The target is a dirigent protein from Salvia.

Target sequence: MVLCNGSSLNKKATFRVYLQEILSGPNATLYEVARANITSVSPTNFGQFLVGDDFVTTTPDPNSMRLGRTQGFVAFSDLDELAIALTFTFIFTDGPYRGSSLTIAGRKLVLGKNQEIPIIGGTGGFRLAQGYTISNLVASTPISVTFMYDFFVV

Starting minibinder sequence: MRRRDDDDDEDRRRRFNSYAITWEVAYDLRKEYDDNDDDDDDDDDRLKKLEKKFIPILMKIKKAFLKQ

Predicted starting complex, target first:
């Protein structure tokens, strides 16, 4: 289905999901797999590389309905600013997009609001997808972090 | 509880995780800034002010862990 409008042309979709990352403890979803010699003293964490298998929910509450998983990797990749490079695939296992995936890849500033990350493709109902996401940090505890992701799929 | 087993060495207080601490400090600073932010800061100015505050805090935390 290449174009859905009128009520269903173009694979356009606009929706919001919440990415839940658990950063420590026995249920951690994201793990450091490499670092540079300078990472420990770098003010930008330069060189820390992490791999994750996080879960996606309908609300900021991590106990809300799970829509799927987000798998990929992230690295602090800027020597001067606190910024991460990331590649994440959102795999939808429930909800209106079940059976599809969307992959985003880009850069976000840790302290920035409304960070834009492009959609570089998708599978299933999102085959050939383009568009962008807007990411915001919306909750944090000592062991977890929640990001809001707005998807604008065209 | 963790203090009992602690202690420390084996599972010291949440072993340092710079990614987690980075987001925790970022969240706390953004809330503090946004609670005190009034109308007039644009997004670029906000970011620069936050970065100027963030980096010293992160580096103090990293130095404290490195002394262990």
């Amino acid at each position: 289905m290449v174009l859905c409008n009128g009520s269903s042309l173009n694979k356009k979709a606009t929706f919001r999901v919440y990415l839940q990352e658990i950063l420590s403890g026995p249920n951690a979803t994201l793990y450091e797999v490499a670092r540079a010699n300078i990472t420990s003293v770098s003010p930008t964490n330069f060189g820390q590389f992490l791999v994750g298998d996080d879960f996606v929910t309908t609300t900021p509450d991590p106990n809300s309905m799970r829509l799927g998983r987000t798998q990929g990797f992230v690295a602090f990749s800027d020597l001067d600013e606190l910024a991460i490079a990331l590649t994440f695939t959102f795999i939808f296992t429930d909800g209106p997009y079940r059976g599809s995936s969307l992959t985003i890849a880009g850069r976000k500033l840790v302290l920035g609001k409304n960070q834009e990350i492009p959609i570089i493709g998708g599978t299933g109902g999102f085959r050939l997808a383009q568009g962008y996401t807007i990411s915001n940090l919306v909750a944090s505890t000592p062991i977890s972090v929640t990001f809001m992701y707005d998807f604008f799929v065209v | 509880m963790r203090r009992r087993d602690d202690d420390d060495d084996e599972d010291r207080r949440r072993r340092f995780n710079s990614y987690a601490i980075t987001w925790e400090v970022a969240y706390d600073l953004r809330k503090e800034y946004d609670d005190n932010d009034d109308d007039d800061d644009d997004d670029d100015d906000r970011l620069k002010k936050l970065e100027k505050k963030f980096i010293p805090i992160l580096m103090k935390i990293k130095k404290a862990f490195l002394k262990q």

All structures and binding effects described here are computed estimates, and it would take experiments to confirm them.

Trial 1 makes the mutation W23M, which is predicted to bind better. Trp23, in the binder's second helix, lies against the target's Lys108, Val110, Leu137, Val145 and Phe147. Methionine keeps Val110, Val145 and Phe147 and gives up the rest, while the binder's Thr22 loses touch with Val110. Since contact shrinks, the gain may come from a flexible side chain fitting this hydrophobic patch more comfortably than a rigid indole. This variant becomes the template, the design that further mutations build on.

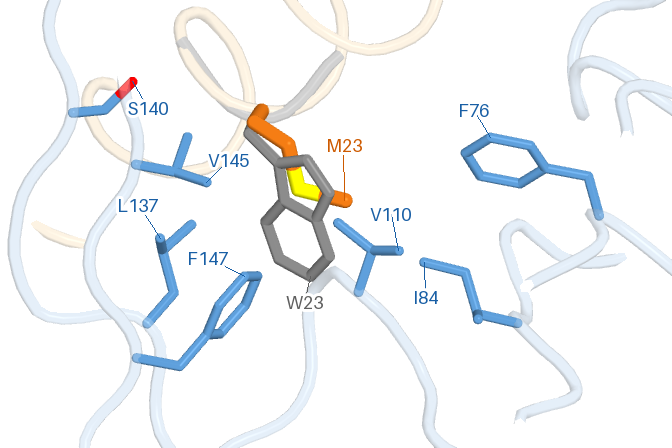
W23M among the target's Phe76, Val110, Leu137, Val145 and Phe147, with the old side chain gray, the new one orange and target residues blue. The close-ups each come from a single predicted structure, whose polar contacts are dashed; the text counts only contacts that most of the models share.

Trial 2 combines Y27H and R46M, and predicted binding is reduced. Like the tyrosine, the binder's His27 covers the target strand from Leu137 to Ser140, and it adds hydrogen bonds to Ser140 and the Val138 backbone. In the binder's third helix, Met46 loses arginine's hydrogen bond to the backbone of target Leu111 and only grazes Lys113. Either mutation could be responsible, and neither is kept.

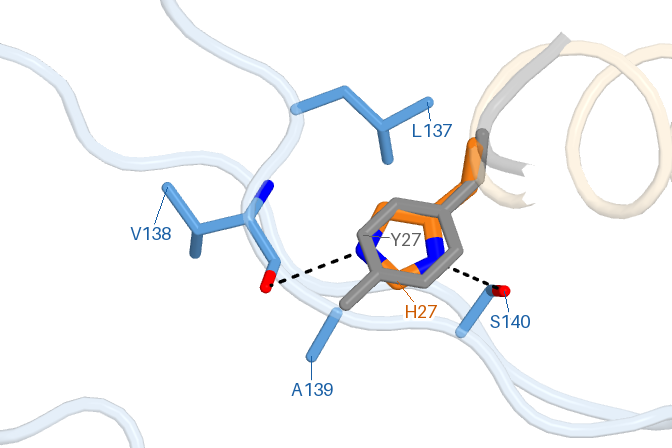
Y27H beside the target strand from Leu137 to Ser140.

In trial 3, E24K, E51I and F54L together give much lower predicted affinity. The binder's Lys24 settles against target Ser140 and Thr141, and Ile51 still meets target Leu111 while removing a negative charge near Glu81. Leu54 reaches the same target residues as the phenylalanine, Leu82 and Leu111. A smaller side chain may fill that space less well, but the contacts do not explain so large a drop. The template stays.

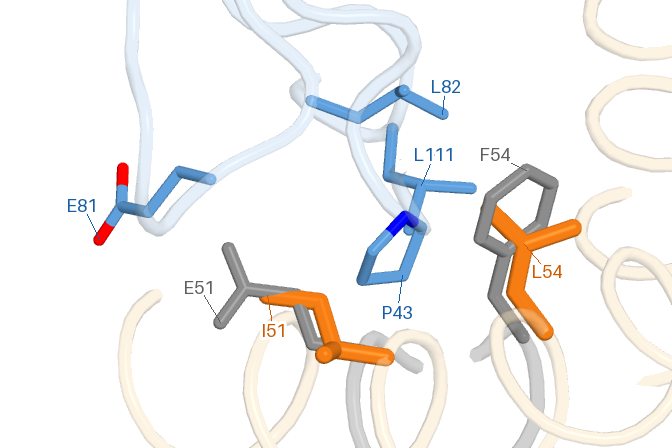
F54L and E51I with the target's Pro43, Glu81, Leu82 and Leu111.

Trial 4 tests A20S alone, which is predicted to bind far worse. The methyl group of the binder's Ala20 rests on the target's Leu23. With serine, the complex cannot be modelled reliably, so there are no new contacts to read. A plausible cause is the cost of putting a hydroxyl against a hydrophobic side chain, perhaps along with serine's weaker preference for helices. Alanine is retained.

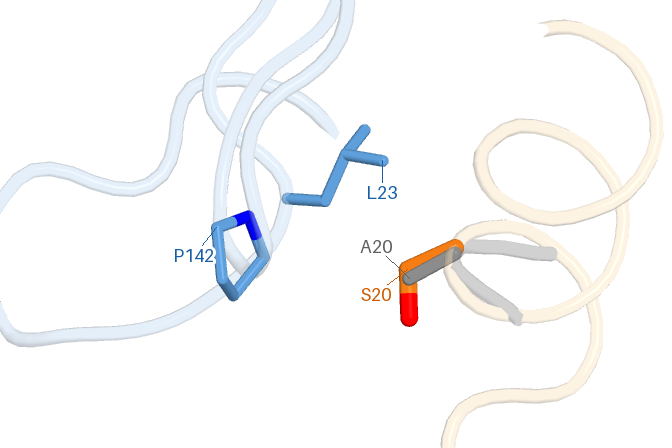
A20S near the target's Leu23 and Pro142.

With E51D and K62E in trial 5, predicted binding falls sharply, and the binder has no dependable placement. In the template, its Lys62 hydrogen bonds to target Asn45 and the backbone of Thr39 and Ser42. Glutamate cannot donate hydrogen bonds to backbone carbonyls, and Asp51 retains the negative charge that sat near target Glu81. Both could contribute, and the pair is dropped.

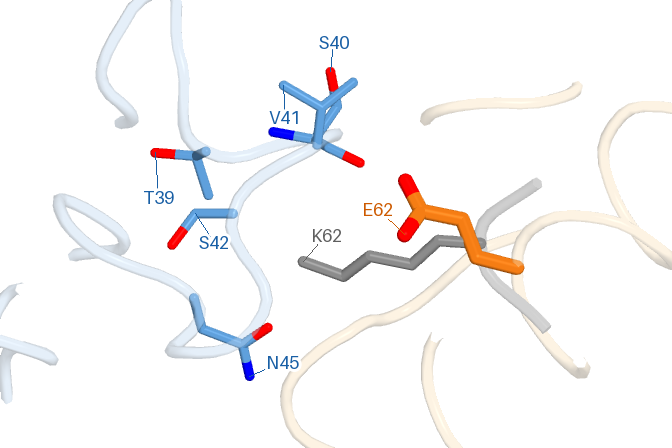
K62E at the target loop containing Thr39, Ser40, Val41, Ser42 and Asn45.

Trial 6 introduces R4F and leaves predicted binding essentially unchanged. Position 4 is in a loop near the binder's N-terminus, where neither arginine nor phenylalanine makes lasting contact with the target. The mutation is not adopted.

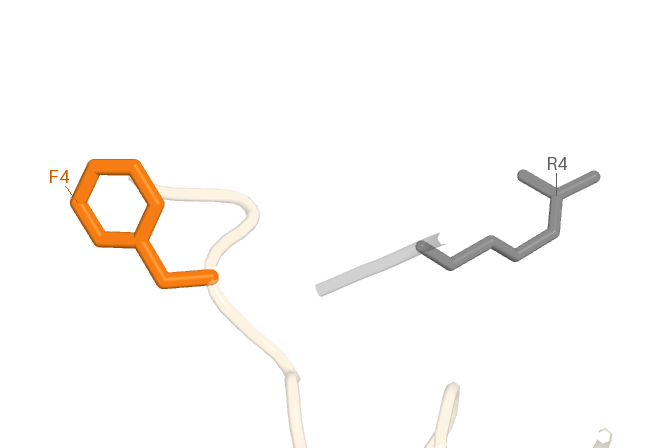
R4F with the old binder laid onto the new pose and no target residue close enough to draw.

P56K, in trial 7, is predicted to diminish binding. Neither residue at this position in the binder's third helix holds a contact with the target. Elsewhere, the binder's Arg46 loses its hold on target Leu111 and Lys113, and its Arg30 moves against Lys113. Proline often bends a helix, so replacing it may shift how this one meets the target. Pro56 stays.

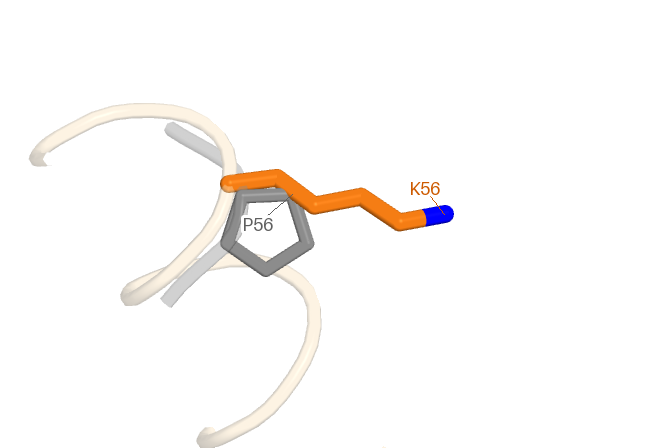
P56K, with no target residue near enough to be shown.

Trial 8 brings in L47I, E51K and K62V, and predicted affinity is lower. The binder's Ile47 touches target Gly112 instead of Leu111. Lys51 forms a salt bridge with target Glu81 and a hydrogen bond to the Asp80 backbone, which looks favorable. Val62, however, only brushes target Ser40 and cannot make lysine's hydrogen bonds. That loss may outweigh the new salt bridge, though the effects cannot be separated. None is carried forward.

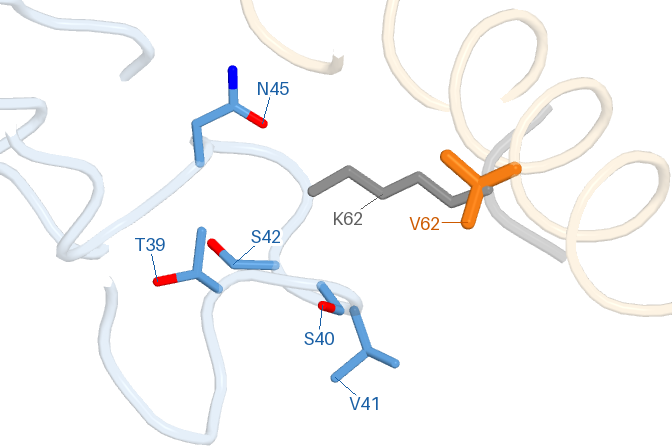
K62V facing the target's Thr39, Ser40, Val41, Ser42 and Asn45.

The trial 9 variant, carrying Y19L, R46K and L66M, is predicted to bind much worse. The binder's Tyr19 hydrogen bonds to target Glu21 and nestles among Leu23, Leu30, Leu50 and Phe76, whereas leucine reaches only Phe76. The binder's Lys46 has no steady contact, and its Ser18 loses a hydrogen bond to target Gln48. Met66 sits closer to target Ser40 and Val41. Losing the tyrosine's ring and hydroxyl is a likely cause, although not isolated here. The template is unchanged.

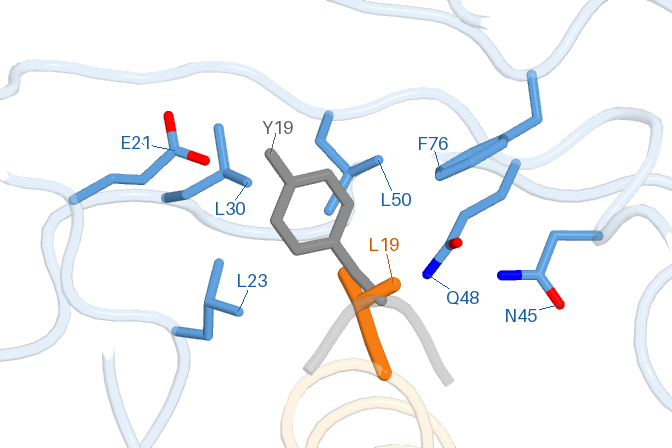
Y19L among the target's Glu21, Leu23, Leu30, Gln48, Leu50 and Phe76.

Trial 10 pairs R2Q with R4F, and predicted binding is about the same. Both positions are in the binder's N-terminal loop and stay clear of the target before and after, so these positive charges appear to contribute little. Neither mutation is kept.

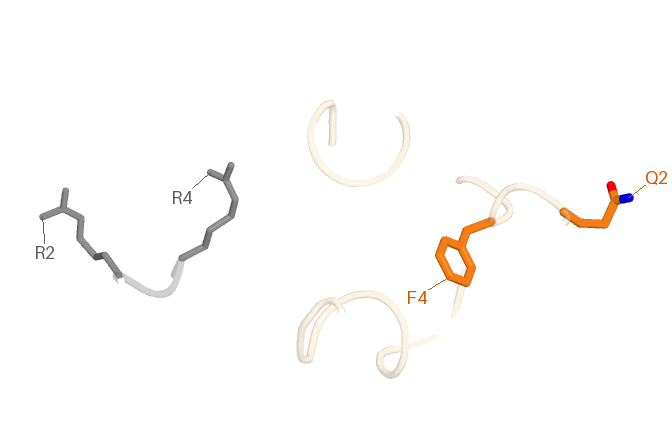
R2Q and R4F with the old binder overlaid on the new pose and no target residue in range.

In trial 11, Y27S and D34Q are predicted to diminish binding greatly. The binder's Ser27 hydrogen bonds to target Ser140 but gives up the ring's broad contact from Leu137 to Ser140. Gln34 loses aspartate's marginal contact with target Lys113, and the binder's Arg30 and Arg46 both disengage from target Leu111. A small polar residue seems a poor substitute for a ring lying across a strand, though D34Q may share the cost. Both are discarded.

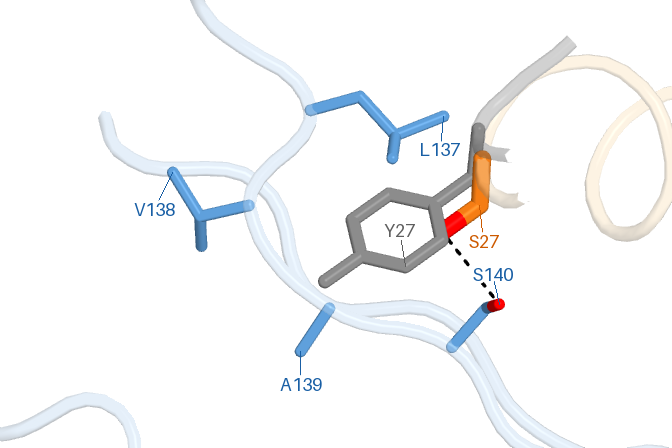
Y27S alongside the target's Leu137, Val138, Ala139 and Ser140.

Trial 12 applies T22G, F54N and L66A, giving far lower predicted affinity and no trustworthy model of the complex. In the template, the binder's Thr22 hydrogen bonds to target Asn45 and touches Phe76 and Leu82, Phe54 covers target Leu82 and Leu111, and Leu66 is peripheral. Glycine removes a side chain and tends to loosen helices, while asparagine is polar where the target is hydrophobic. Either could be costly, and the template stands.

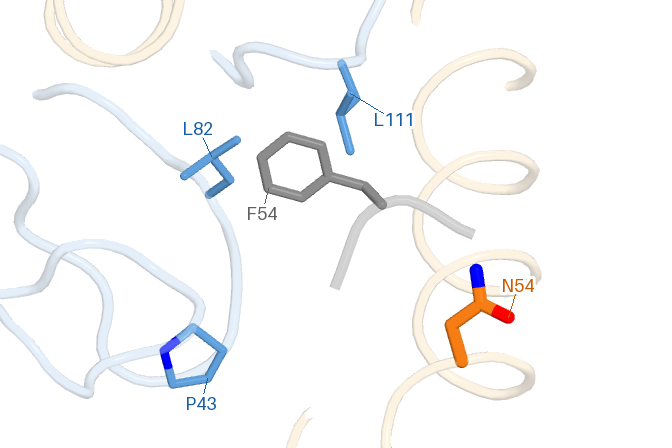
F54N with the variant laid onto the earlier pose, near the target's Pro43, Leu82 and Leu111.

For S18Q and Y19H in trial 13, predicted binding is greatly reduced, and the binder's position is uncertain. The template's Ser18 hydrogen bonds to target Gln48, and glutamine may be too long to do the same. Histidine is shorter and more polar than tyrosine, so it probably struggles to both cover the target's leucines and reach Glu21. The mutations are not retained.

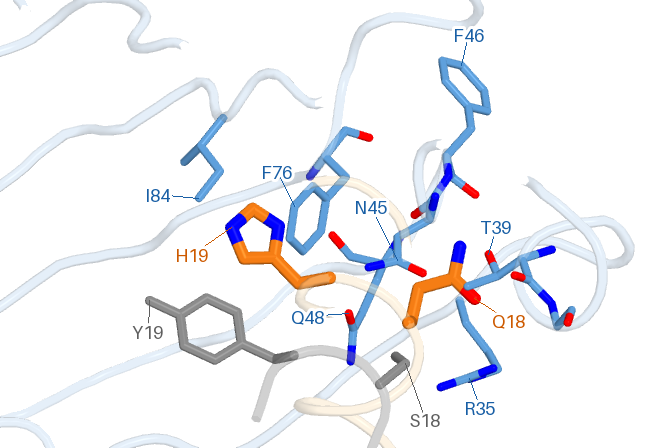
Y19H and S18Q with the variant laid onto the earlier pose, near the target's Asn45, Gln48, Phe76 and Ile84.

Trial 14 makes L47V, E51Q and I55F in the binder's third helix, and predicted binding is improved. Gln51 removes the negative charge beside target Glu81, keeps contact with Leu111 and hydrogen bonds to the Leu82 backbone. Phe55 extends isoleucine's contact with target Pro43 to Thr44, while Val47 only skims Leu111. The binder's Ala26 and Leu58 also gain contact with target Leu111 and Pro43, respectively, and its Tyr19 backbone bonds to Gln48. Charge relief and broader packing plausibly both help, and all three mutations enter the template.

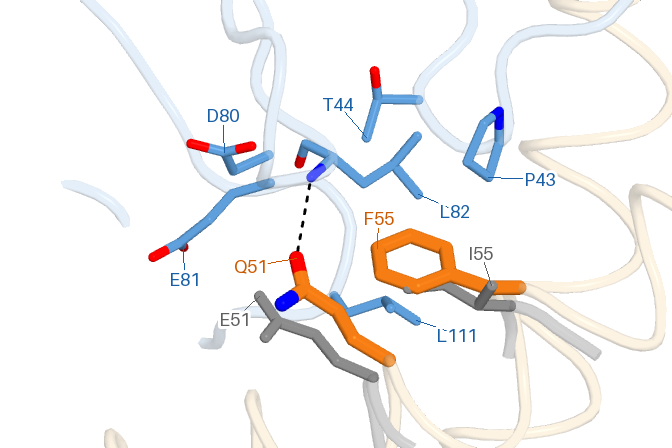
E51Q and I55F with the target's Pro43, Thr44, Glu81, Leu82 and Leu111.

Trial 15 tries R2Q alone, with no appreciable change in predicted affinity. The binder's position 2 still makes no stable target contact. The backbone hydrogen bond from its Tyr19 to target Gln48 disappears, which suggests that bond matters little. Arg2 remains.

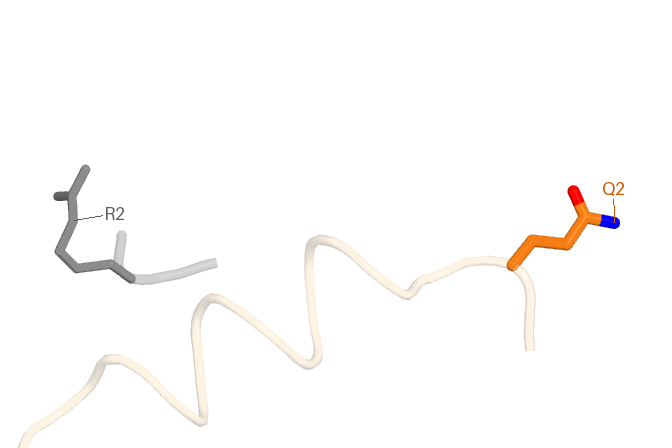
R2Q with the old binder superposed on the new pose and no target residue close enough to show.

In trial 16, V25I and D43E are predicted to boost binding. The binder's Asp43 only just reaches target Lys113 and Gln115, while the longer glutamate hydrogen bonds to the Lys113 backbone. The binder's Asp34 meanwhile loses a salt bridge to that lysine. Position 25 has no steady target contact with either residue. The extra reach is the visible explanation, but Ile25 might help by stabilizing the binder's helix. Both join the template.

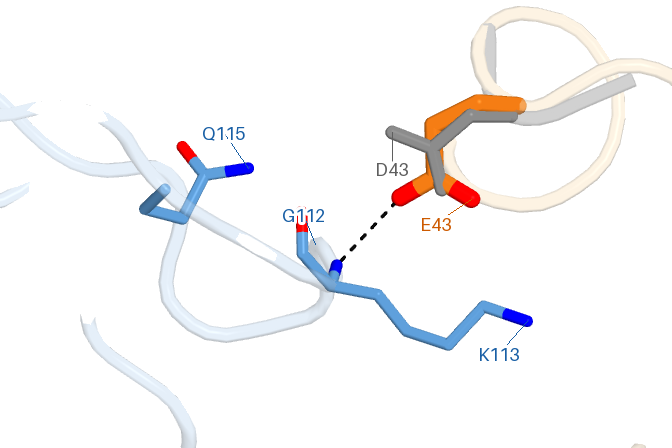
D43E beside the target's Gly112, Lys113 and Gln115.

Trial 17 combines R4F and R46M, and predicted binding is roughly unchanged. The binder's Phe4 again stays off the target. Met46 gives up the hydrogen bond to the target's Leu111 backbone, but lies against Gly112 and Lys113 and removes a positive charge near that lysine, so the effects may cancel. This makes Y27H more suspect in trial 2, although the template differed then. Neither mutation is taken up.

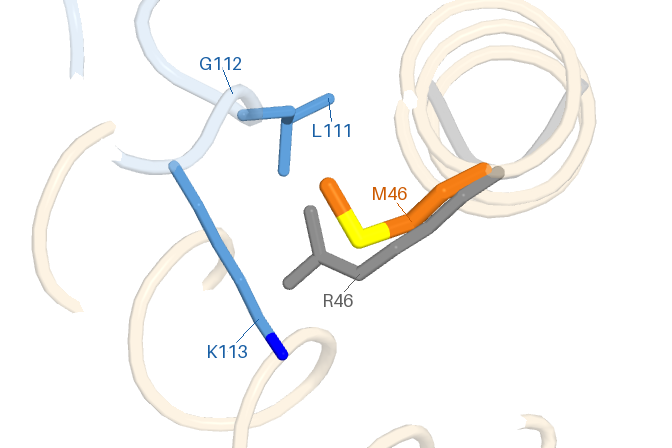
R46M next to the target's Leu111, Gly112 and Lys113.

S18I, in trial 18, is predicted to bind about as well as the template. The binder's Ile18 trades serine's hydrogen bond to target Gln48 for packing against Asn45 and Gln48, and its Tyr19 loses the backbone bond to Gln48. This tolerance points toward Y19H as the larger problem in trial 13, though Gln18 is never tested alone. Ser18 is kept.

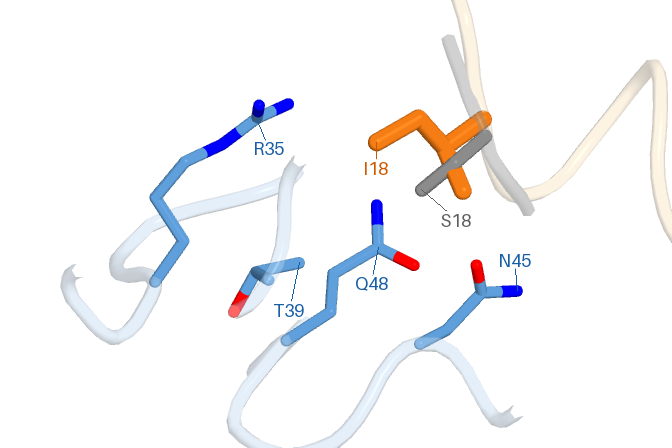
S18I near the target's Arg35, Thr39, Asn45 and Gln48.

The best design is the one from trial 16, carrying W23M, V25I, D43E, L47V, E51Q and I55F. It is predicted to bind far better than the start, with a confidently modelled interface.

Final sequence: MRRRDDDDDEDRRRRFNSYAITMEIAYDLRKEYDDNDDDDDDEDDRVKKLQKKFFPILMKIKKAFLKQ

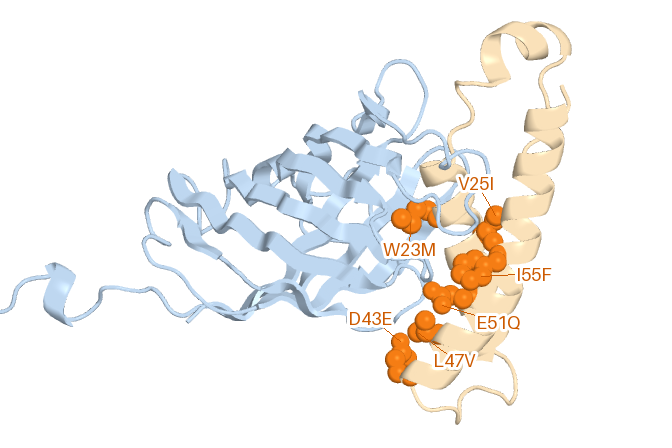
The final complex, with the target pale blue, the binder pale orange and side chains that differ from the start as orange spheres.

Against this target, the predictions favor a second helix with Tyr19 spanning a hydrophobic patch and reaching target Glu21, Ala20 against target Leu23, and Thr22 beside target Asn45 and Phe76. They prefer methionine to tryptophan at binder position 23, and a broad aromatic ring at 27 over the target's Leu137 strand. In the third helix, they favor Phe54 and Phe55 against the target's leucines and Pro43, neutral Gln51 beside target Glu81, Glu43 reaching the target's Lys113 backbone, and Lys62 donating hydrogen bonds to the target's Thr39 loop. Most of these preferences are inferred from combined mutations.

The clearest things to avoid, both predicted to weaken binding on their own, are serine at binder position 20 and lysine in place of Pro56. Variants that shrink the binder's aromatics at 19, 27 or 54, or replace Lys62, also fare worse in the predictions. Binder positions 18 and 46 tolerate the hydrophobic replacements tried on the latest template, and the N-terminal mutations make little predicted difference.